User: The target is Toxin, from Slackia. The binder is a nanobody, and both chains are numbered sequentially from their first residue.
Target: MAKHKDKGRFRLIRGEKIPNEYLEDSKIRFEYDPRKSNQDMEKHGIDFEEAQALWGDPRKLEMHSEYKGEYRFAVIGNLSDGLWVAIATYRGEIVRIISVRKAARKEVAFYDREIYRIGI
Starting binder, the first reference: QVQLQESGGGLVQAGGSLRLSCAASGSISRFNPDGWYRQAPGKQRELVAAINSDGITNYANSVKGRFTISRDNAANTVYLQMNSLKPEDTAVYYCNVFLLTPDGTIDDYWGQGTQVTVSS

The two are predicted to dock like this:
């Protein structure tokens, strides 16, 4: 059921960015609830297949939390039509996408400040 | 509710060292991203040091090589080690932290500040 597009994703190897197409055995594995993906597609205009491209954004930021023993993280980054936030967790080595939405105005301001602040 | 407590400020002679701490309490589990700012009398608040969730750091040019930001995620604490202090470092130092809330929003918080005074 999941489609995978490998645009813009890469990993750092010895401080160099290596596009994912050169590192086939390092692909990130994703999973998600297809019904939640469809709901977010209807609400926000992307599904969780398309949202996977956030992990390939070299300017992505990650935010982490743990609540009542449940670990979650957010990826905020760029797609073709602006800044987006994906909420995810890990199932072993698999990234489970929980929800996806456009960044709110305050999150865009946060992102712009943090990119400047961390120099990327 | 998140509460931030800065500590470690005080009066120190030029050339001395201080270690600032910013401890978080309340309903949070992690700091990401984090930063230290300072404000001297009559000046605007300025970024001193930042660290993101990946551990990438950035420093104001005036403190590079003298200050080090670090984080202990288990203690929900971010530190600023300040070495080779100069009178020009005299300011109120503030920590700034961003959190991913259980509802999936990103929000920031500021401490009340700790005074650092460097005498010649």
């Amino acid at each position: 059921m999941a489609k995978h597009k490998d645009k813009g994703r890469f990993r750092l190897i010895r401080g160099e960015k290596i596009p994912n197409e050169y590192l086939e055995d390092s692909k990130i594995r994703f999973e998600y609830d297809p019904r939640k993906s469809n709901q977010d597609m209807e609400k926000h205009g992307i599904d969780f297949e398309e949202a996977q491209a956030l992990w390939g954004d070299p300017r992505k930021l990650e935010m982490h939390s743990e609540y009542k023993g449940e670990y979650r993280f957010a990826v905020i980054g760029n797609l073709s039509d602006g800044l987006w936030v994906a909420i995810a967790t890990y199932r072993g080595e698999i990234v489970r996408i929980i929800s996806v939405r456009k960044a709110a105005r305050k999150e865009v301001a946060f992102y712009d400040r943090e990119i400047y602040r961390i120099g990327i | 509710q998140v509460q931030l407590q800065e500590s470690g400020g005080g009066l120190v002679q030029a050339g001395g060292s201080l270690r600032l701490s910013c401890a978080a309490s309340g309903s949070i589990s992690r700091f990401n991203p984090d930063g230290w700012y300072r404000q001297a009398p009559g000046k605007q608040r300025e970024l001193v040091a930042a660290i993101n969730s990946d551990g990438i750091t950035n420093y104001a040019n005036s403190v590079k090589g003298r200050f080090t930001i670090s984080r202990d995620n288990a203690a929900n604490t971010v530190y600023l080690q300040m070495n080779s202090l100069k009178p020009e470092d005299t300011a109120v130092y503030y920590c700034n932290v961003f959190l991913l809330t259980p509802d999936g929003t990103i929000d920031d918080y500021w401490g009340q500040g700790t005074q650092v005074t460097v005498s010649s």
All structures and binding effects discussed here are model predictions, not experimental findings. Round 1 makes three replacements: Asn32Asp in CDR1, Ser53Met in CDR2 and Pro102Leu in CDR3. In the reference, Asn32 rests against the target's Met63 and His64, Ser53 hydrogen-bonds to the backbone of Glu62, and Pro102 lies on Tyr67. What happens?

Advisor: The trio is predicted to be tolerated, with no clear change, so the starting binder remains the reference. Asp32 makes a backbone hydrogen bond to the target's His64, Met53 covers Glu62, Met63 and His64, and Leu102 reaches Ile87 as well as Tyr67. The binder also shifts, and Ile106 loses its backbone hydrogen bond to Glu107. Probably the new nonpolar contacts and the lost polar ones roughly cancel.

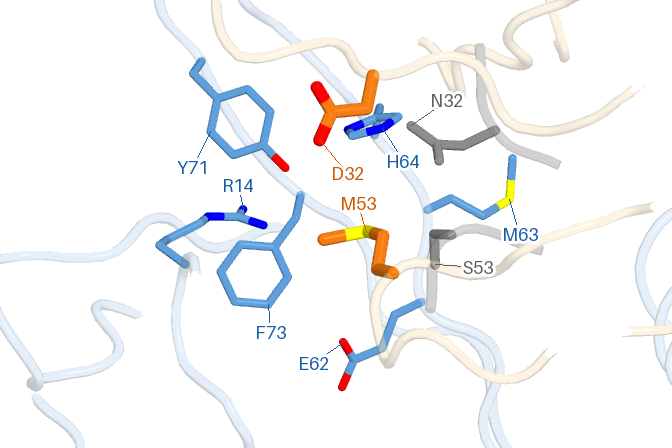
Ser53Met and Asn32Asp beside the target's Glu62, Met63, His64 and Tyr71, with old side chains gray, new ones orange and target residues blue. Each close-up shows one of several predicted models, with close polar atoms joined by dashes; the discussion ignores those that don't recur across predictions.

User: Round 2 changes neighbours in CDR1: Asp34Val and Gly35Arg. Asp34 makes a backbone hydrogen bond to the target's Arg117, which Gly35 only grazes. Does the pair help?

Advisor: No, the predicted effect is negative, and the reference is unchanged. The model finds no trustworthy placement for either new side chain, so there are no new contacts to read. One possible reason is that a long, positive side chain replaces glycine close to the positive Arg117. Val34 arrives at the same time, so the blame can't be divided.

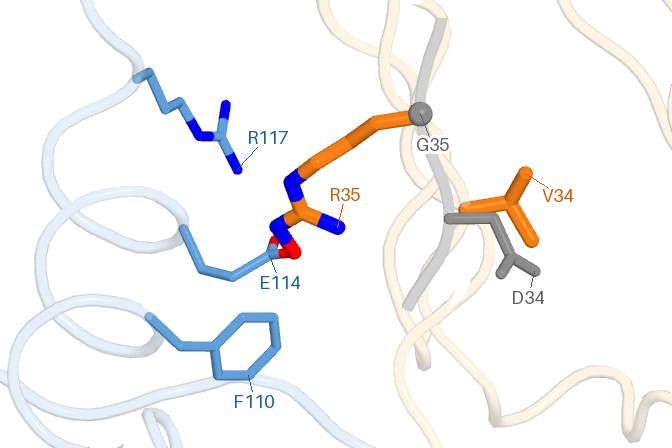
Gly35Arg and Asp34Val, with the target's Phe110, Glu114 and Arg117.

User: Round 3 is a single replacement in CDR3, Leu99Glu. Leu99 just brushes the target's Met63. Does a negative charge matter there?

Advisor: Hardly: Leu99Glu is predicted to be neutral, and the reference stays. Glu99 brushes Met63 just as lightly. Elsewhere, Ser29 gains a hydrogen bond to the backbone of the target's His64, and Leu100 gains a backbone hydrogen bond to Ser65. With so little contact at position 99, its chemistry probably counts for little in this setting.

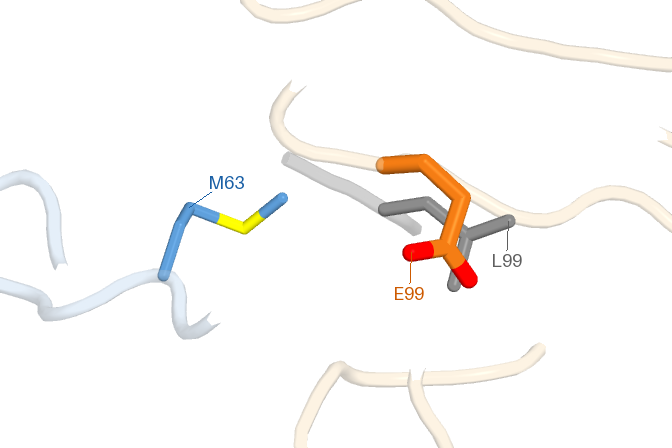
Leu99Glu near the target's Met63.

User: Round 4 tries Thr105Arg, also in CDR3. Thr105 makes only slight contact with the target's Arg101 and Glu107. Is a large positive residue welcome?

Advisor: Yes, this version is predicted to bind better, and Arg105 is carried forward in the new reference. The arginine lies along the target's Arg101, although their like charges should repel. The binder shifts too, bringing Leu47 against Ile120 and Ile56 against Arg117. Those added contacts may outweigh the repulsion, but the contacts don't fully explain the gain.

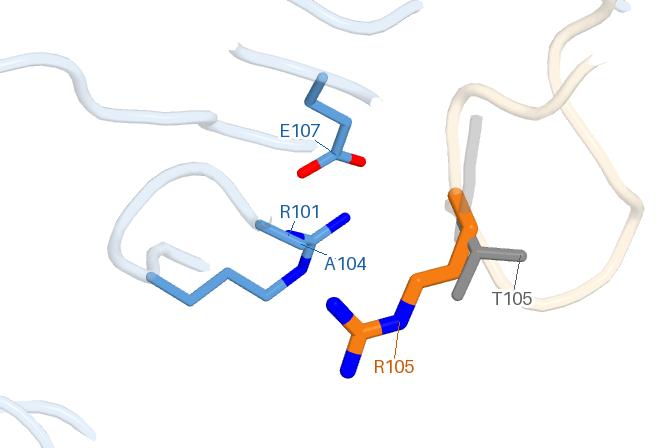
Thr105Arg with the target's Arg101, Ala104 and Glu107.

User: Round 5 puts arginine elsewhere in CDR3: Leu100Arg. In the reference, Leu100 sits against the target's Met63, Ser65, Phe73 and Ala74. Can arginine replace it?

Advisor: Leu100Arg is predicted to be strongly damaging, so the reference keeps Leu100. The model can't place Arg100 reliably. A likely reason is that a charged side chain suits this mostly nonpolar patch poorly.

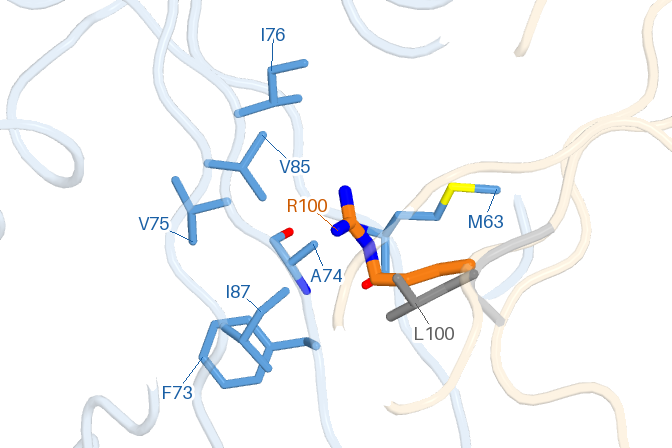
Leu100Arg, laid onto the earlier design's pose, with the target's Met63, Phe73, Ala74 and Ile87.

User: Round 6 returns to CDR1 with Asp34Asn. In the current reference, Asp34 forms a salt bridge with the target's Arg113. What does removing the charge cost?

Advisor: Little, it seems: the replacement is predicted to be tolerated, without improving on the reference. Asn34 has no lasting contact with the target, and Ser53 loses its hydrogen bonds to Glu114. In the shifted pose, Phe31 meets His64 and Pro33 meets Met63. These contacts may compensate, helped by asparagine being polar and close to aspartate in size.

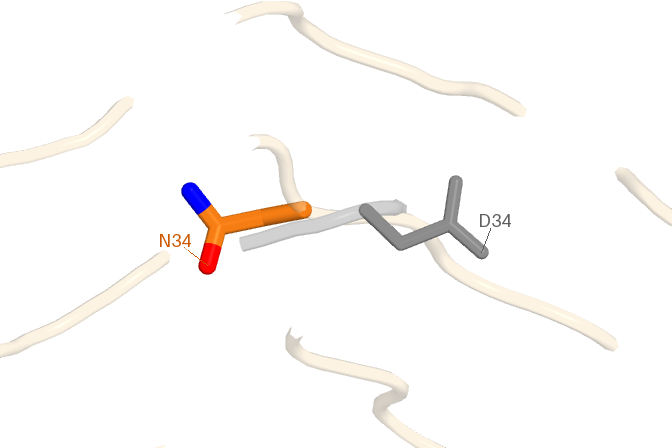
Asp34Asn, with the old binder laid onto the new pose and no target residue close enough to be drawn.

User: Round 7 makes Leu100Ser. The old leucine still covers Met63, Ser65, Phe73 and Ala74 on the target. Is a small, uncharged residue easier to accept?

Advisor: Not according to the prediction: binding is expected to be much worse, and Leu100 stays in the reference. Ser100 has no dependable placement. Serine is small and polar, so it probably can't replace leucine's nonpolar contact.

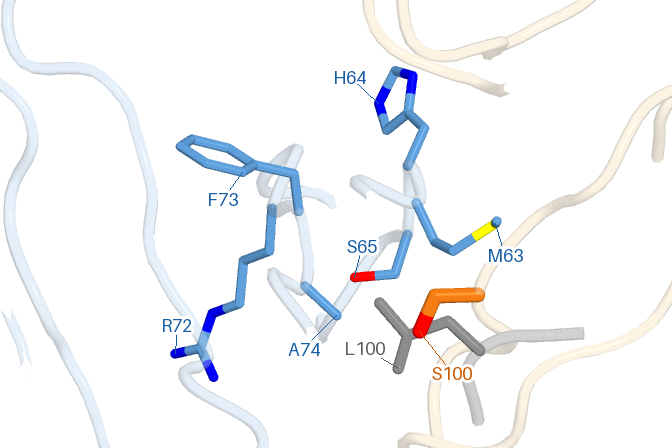
Leu100Ser with the target's Met63, Ser65, Phe73 and Ala74.

User: Round 8 combines Tyr59Phe in CDR2 with Leu99Gly in CDR3. Tyr59 only skims the target's Ile120, and Leu99 only skims Met63. Are these safe places to trim?

Advisor: The pair is predicted to bind worse, so neither replacement is kept. Phe59 and Gly99 make the same faint contacts as before, which leaves the loss unexplained by the interface. Glycine may make CDR3 more flexible, but the loss of tyrosine's hydroxyl could matter too.

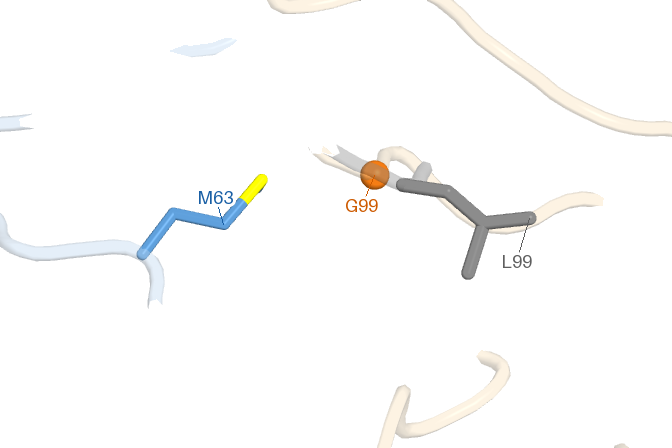
Leu99Gly near the target's Met63.

User: Round 9 makes three CDR3 replacements: Phe98Pro, Leu99Ala and Arg105Pro. Phe98 lies on the target's Phe110, Leu99 grazes Met63, and Arg105 lies along Arg101. How does the loop cope?

Advisor: The predicted effect is negative, and the reference stands. Pro98 touches Met63 and Phe110, Ala99 still grazes Met63, and Pro105 moves against Glu107. As the pose shifts, Ser53 loses its hydrogen bonds to Glu114. Two added prolines may restrict the loop's shape, though the three effects can't be separated.

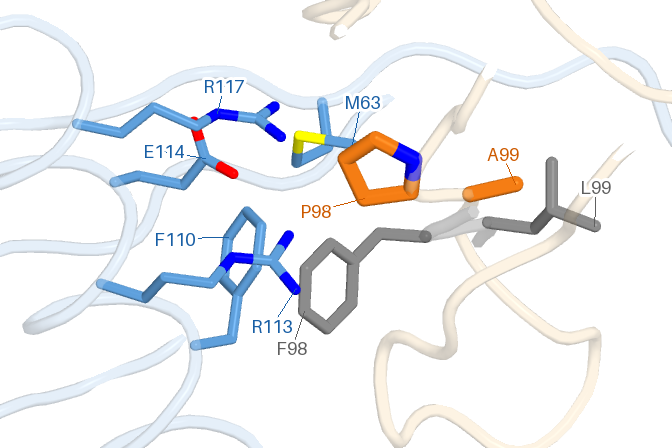
Phe98Pro and Leu99Ala with the target's Met63, Phe110, Arg113 and Glu114.

User: Round 10 has Asp54Gln and Tyr59Trp in CDR2, plus Leu100Trp in CDR3. Asp54 forms a salt bridge with the target's Arg117, Tyr59 skims Ile120, and Leu100 fills its usual place against Met63, Ser65, Phe73 and Ala74. Is more aromatic surface useful?

Advisor: This combination is predicted to bind much worse, and the reference doesn't change. None of the three new side chains has a reliable position. Tryptophan may be too bulky for leucine's site, but losing Asp54's charge could also contribute.

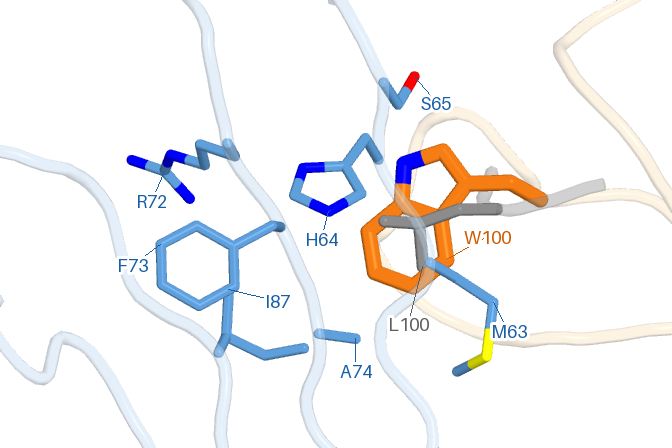
Leu100Trp with the target's Met63, Ser65, Phe73, Ala74 and Ile87.

User: Round 11 joins Ser53Asp and Ile56Leu in CDR2 with Leu100Arg in CDR3. Ser53 hydrogen-bonds to the target's Glu114, Ile56 rests on Arg117, and Leu100 contacts Met63, Ser65, Phe73 and Ala74. Can the CDR2 changes make Arg100 acceptable?

Advisor: They don't appear to; the set is predicted to be severely damaging, and the reference is retained. No new side chain is placed with confidence. Arg100 alone has a similarly large predicted cost in round 5, so it probably weighs heavily here. What the CDR2 replacements add is unclear.

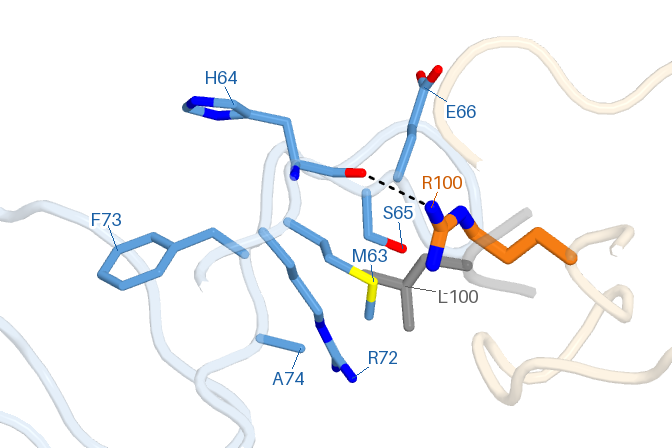
Leu100Arg with the target's Met63, Ser65, Phe73 and Ala74.

User: Round 12 brings Pro33Met in CDR1 with Leu99Ile and Asp108Glu in CDR3. Pro33 has no lasting target contact, Leu99 grazes Met63, and Asp108 forms a salt bridge with Lys106. What is the result?

Advisor: The trio is predicted to be advantageous, so Met33, Ile99 and Glu108 all enter the new reference. Met33 now reaches the target's Leu61, Phe110 and Glu114, while Glu108 pairs with Arg113 instead of Lys106. Ile99 still only grazes Met63. Methionine's added nonpolar contact is a plausible contributor, but no single replacement can be credited.

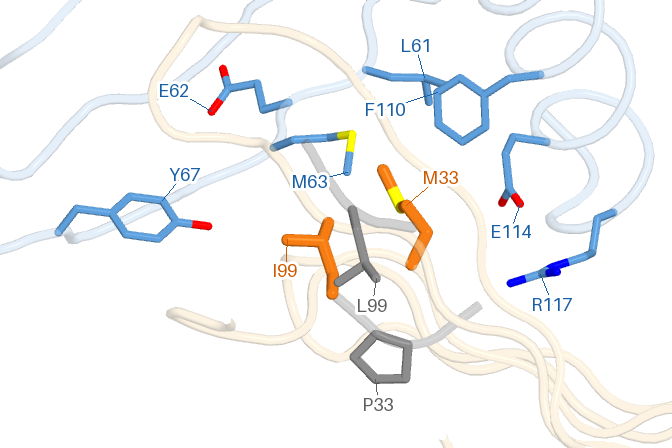
Pro33Met and Leu99Ile, with the old binder laid onto the new pose, near the target's Leu61, Met63, Phe110 and Glu114.

User: Round 13 starts from that reference and makes Phe98Leu and Gly104Phe in CDR3. Phe98 lies on the target's Phe110 and Arg113, and Gly104 makes a backbone hydrogen bond to Arg101. Does moving the aromatic bulk along the loop pay?

Advisor: The predicted effect is positive, and both replacements are carried forward. Leu98 rests on Phe110 and Glu114. Phe104 covers Arg72 and Ile87 while keeping the backbone hydrogen bond to Arg101, and Asp107 gains a salt bridge with Lys106. Phe104's larger nonpolar surface may help, but the pair is not separated.

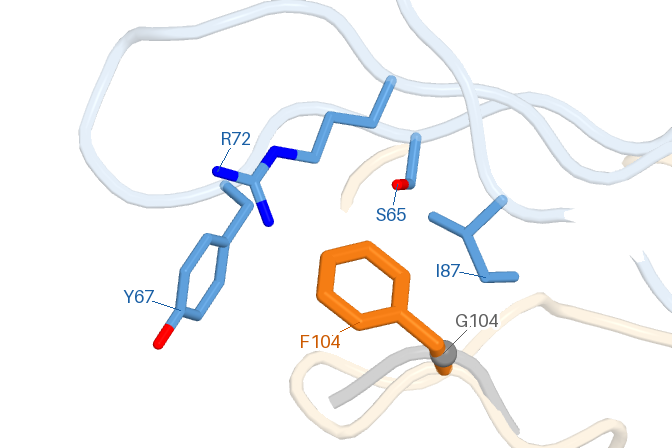
Gly104Phe with the target's Ser65, Tyr67, Arg72 and Ile87.

User: Round 14 revisits CDR1 with Asp34Ser. In this reference, Asp34 makes only faint contact with the target's Arg117. Is it now dispensable?

Advisor: Apparently not: Asp34Ser is predicted to bind much worse, so Asp34 stays. Ser34 has no steady target contact, and the pose moves. Asn32 leaves Met63 and His64 for Ile120, while Met33 gives up Leu61 for Tyr116 and Ile118. Serine is both smaller and uncharged, which may unsettle CDR1; Asn34, tolerated in an earlier reference, is closer to aspartate in size.

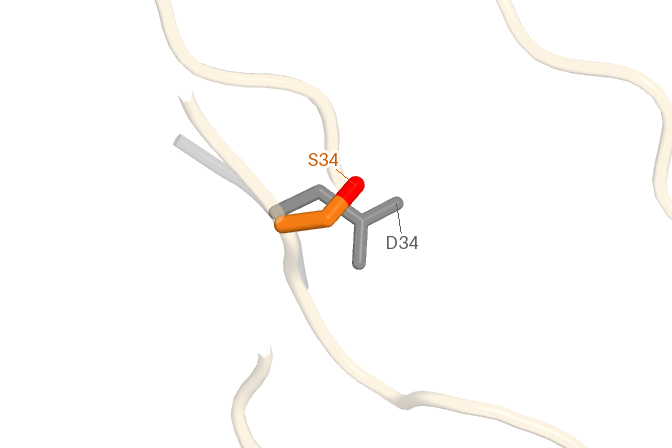
Asp34Ser, with the old binder laid onto the new pose and no target residue close enough to be drawn.

User: Round 15 makes Phe31Ile in CDR1. Phe31 has no steady contact with the target. Can a smaller nonpolar residue stand in?

Advisor: Phe31Ile is predicted to be highly damaging, and the reference keeps Phe31. Ile31 doesn't touch the target steadily either, but other contacts disappear: Met33 with Leu61, Asn52 with Ile118, and Asn96's hydrogen bond with Arg117. The aromatic ring may support the binder's own loops, an indirect role that the contacts can't confirm.

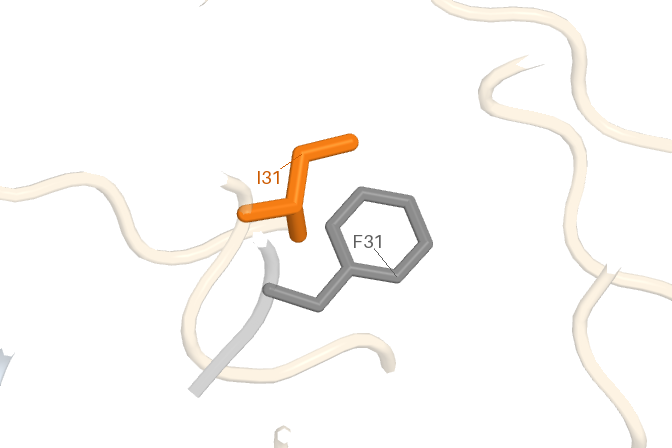
Phe31Ile, with no target residue close enough to be drawn.

User: Round 16 combines Gly35Asp in CDR1, Asn52Gln in CDR2 and Asp107Leu in CDR3. Gly35 grazes the target's Arg117, Asn52 rests on Ile118, and Asp107 forms a salt bridge with Lys106. Does the new acid make up for the lost one?

Advisor: The combination is predicted to bind far worse, leaving the reference as it is. Asp35 does form a salt bridge with Arg113, but Gln52 only skims Arg117 and Leu107 has no steady contact. Asn32 also loses Met63 and His64 as the pose shifts. Losing Asp107's charge near Lys106 may hurt, though the separate effects remain unknown.

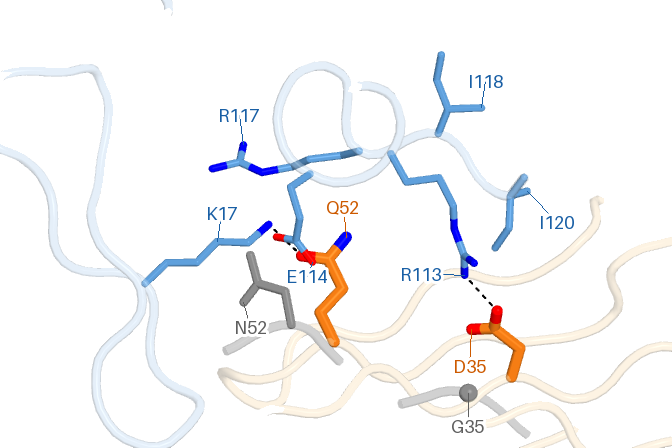
Asn52Gln and Gly35Asp with the target's Arg113, Glu114, Arg117 and Ile118.

User: Round 17 makes one CDR3 replacement, Pro102Phe. Pro102 lies on the target's Tyr67. Would an aromatic partner be better?

Advisor: The prediction says it is much worse, so Pro102 remains. Phe102 still meets Tyr67, but the pose shifts and Asn32 loses its contacts with Met63 and His64. The ring's extra bulk may force that movement. Leu102 is tolerated in round 1, but with other replacements and in a different reference.

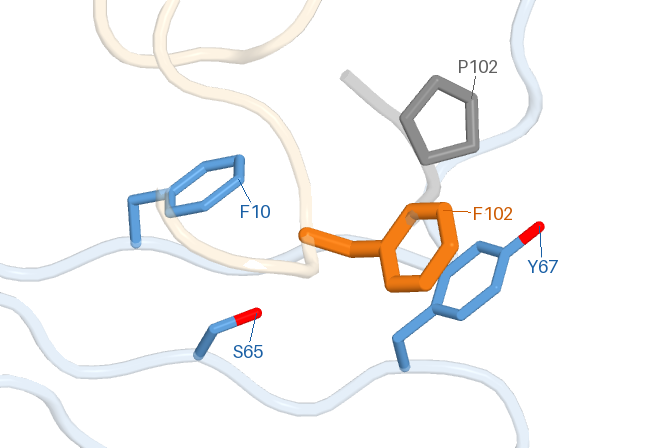
Pro102Phe, with the old binder laid onto the new pose, near the target's Phe10, Ser65 and Tyr67.

User: Round 18 pairs Asp34Ser in CDR1 with Asp107Asn in CDR3. Asp34 barely meets the target's Arg117, while Asp107 forms a salt bridge with Lys106. Does Asn107 alter the picture for Ser34?

Advisor: The pair is predicted to be severely damaging, and the reference is unchanged. Neither Ser34 nor Asn107 has steady target contact, and CDR1 shifts much as it does with Ser34 alone. Ser34 probably accounts for much of the loss. Asn107 lacks the charge for a salt bridge with Lys106, but its own cost can't be isolated.

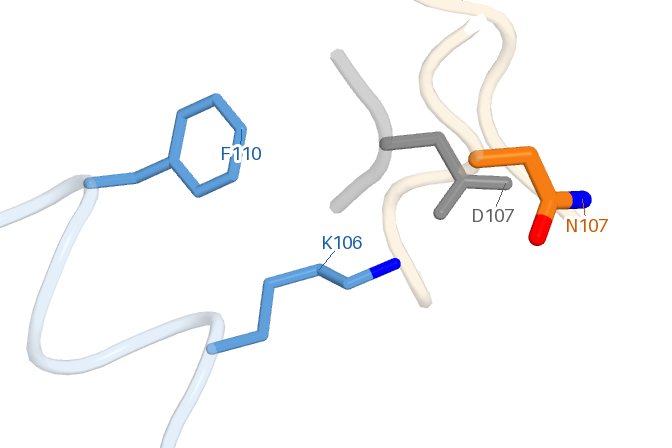
Asp107Asn with the target's Lys106 and Phe110.

User: Which design is best overall?

Advisor: It is the reference set in round 13, with Met33, Leu98, Ile99, Phe104, Arg105 and Glu108. It is predicted to bind much better than the starting binder.
Final binder: QVQLQESGGGLVQAGGSLRLSCAASGSISRFNMDGWYRQAPGKQRELVAAINSDGITNYANSVKGRFTISRDNAANTVYLQMNSLKPEDTAVYYCNVLILTPDFRIDEYWGQGTQVTVSS

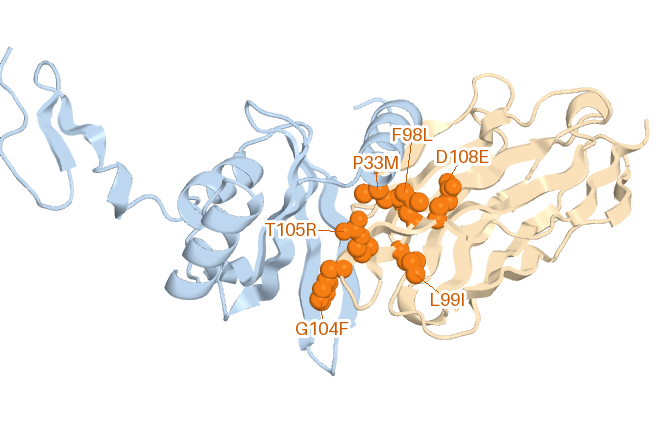
The whole final complex, with the target pale blue, the binder pale orange and the side chains that differ from the start shown as orange spheres.

User: What, then, does this target want from a binder?

Advisor: The predictions most clearly favor leucine at position 100, against the target's Met63, Ser65, Phe73 and Ala74. Arginine and serine each look very damaging there, and tryptophan fares badly in company. Around it, they favor nonpolar Met33 near Leu61 and Phe104 over Arg72 and Ile87, though both arrive with other replacements.

CDR1 needs care even where it hardly touches the target. Keep Phe31, and keep Asp34 in the final setting; Asn34 is tolerated only in an earlier one. Pro102 suits Tyr67 better than bulky phenylalanine does.

Acids at 107 and 108 can pair with the target's Lys106 and Arg113, but their individual value is unproven. Arg105 is favored on its own despite lying near Arg101, so like charge nearby isn't always disqualifying. Position 99 makes little contact and tolerates glutamate in an early reference, yet glycine or alanine there appears only in worse combinations.

Avoid polar or charged substitutes at 100, added bulk at 102, and casual changes to Phe31 or Asp34. Treat side chains at Gly35 cautiously too: both versions tried are predicted to do worse, though never alone.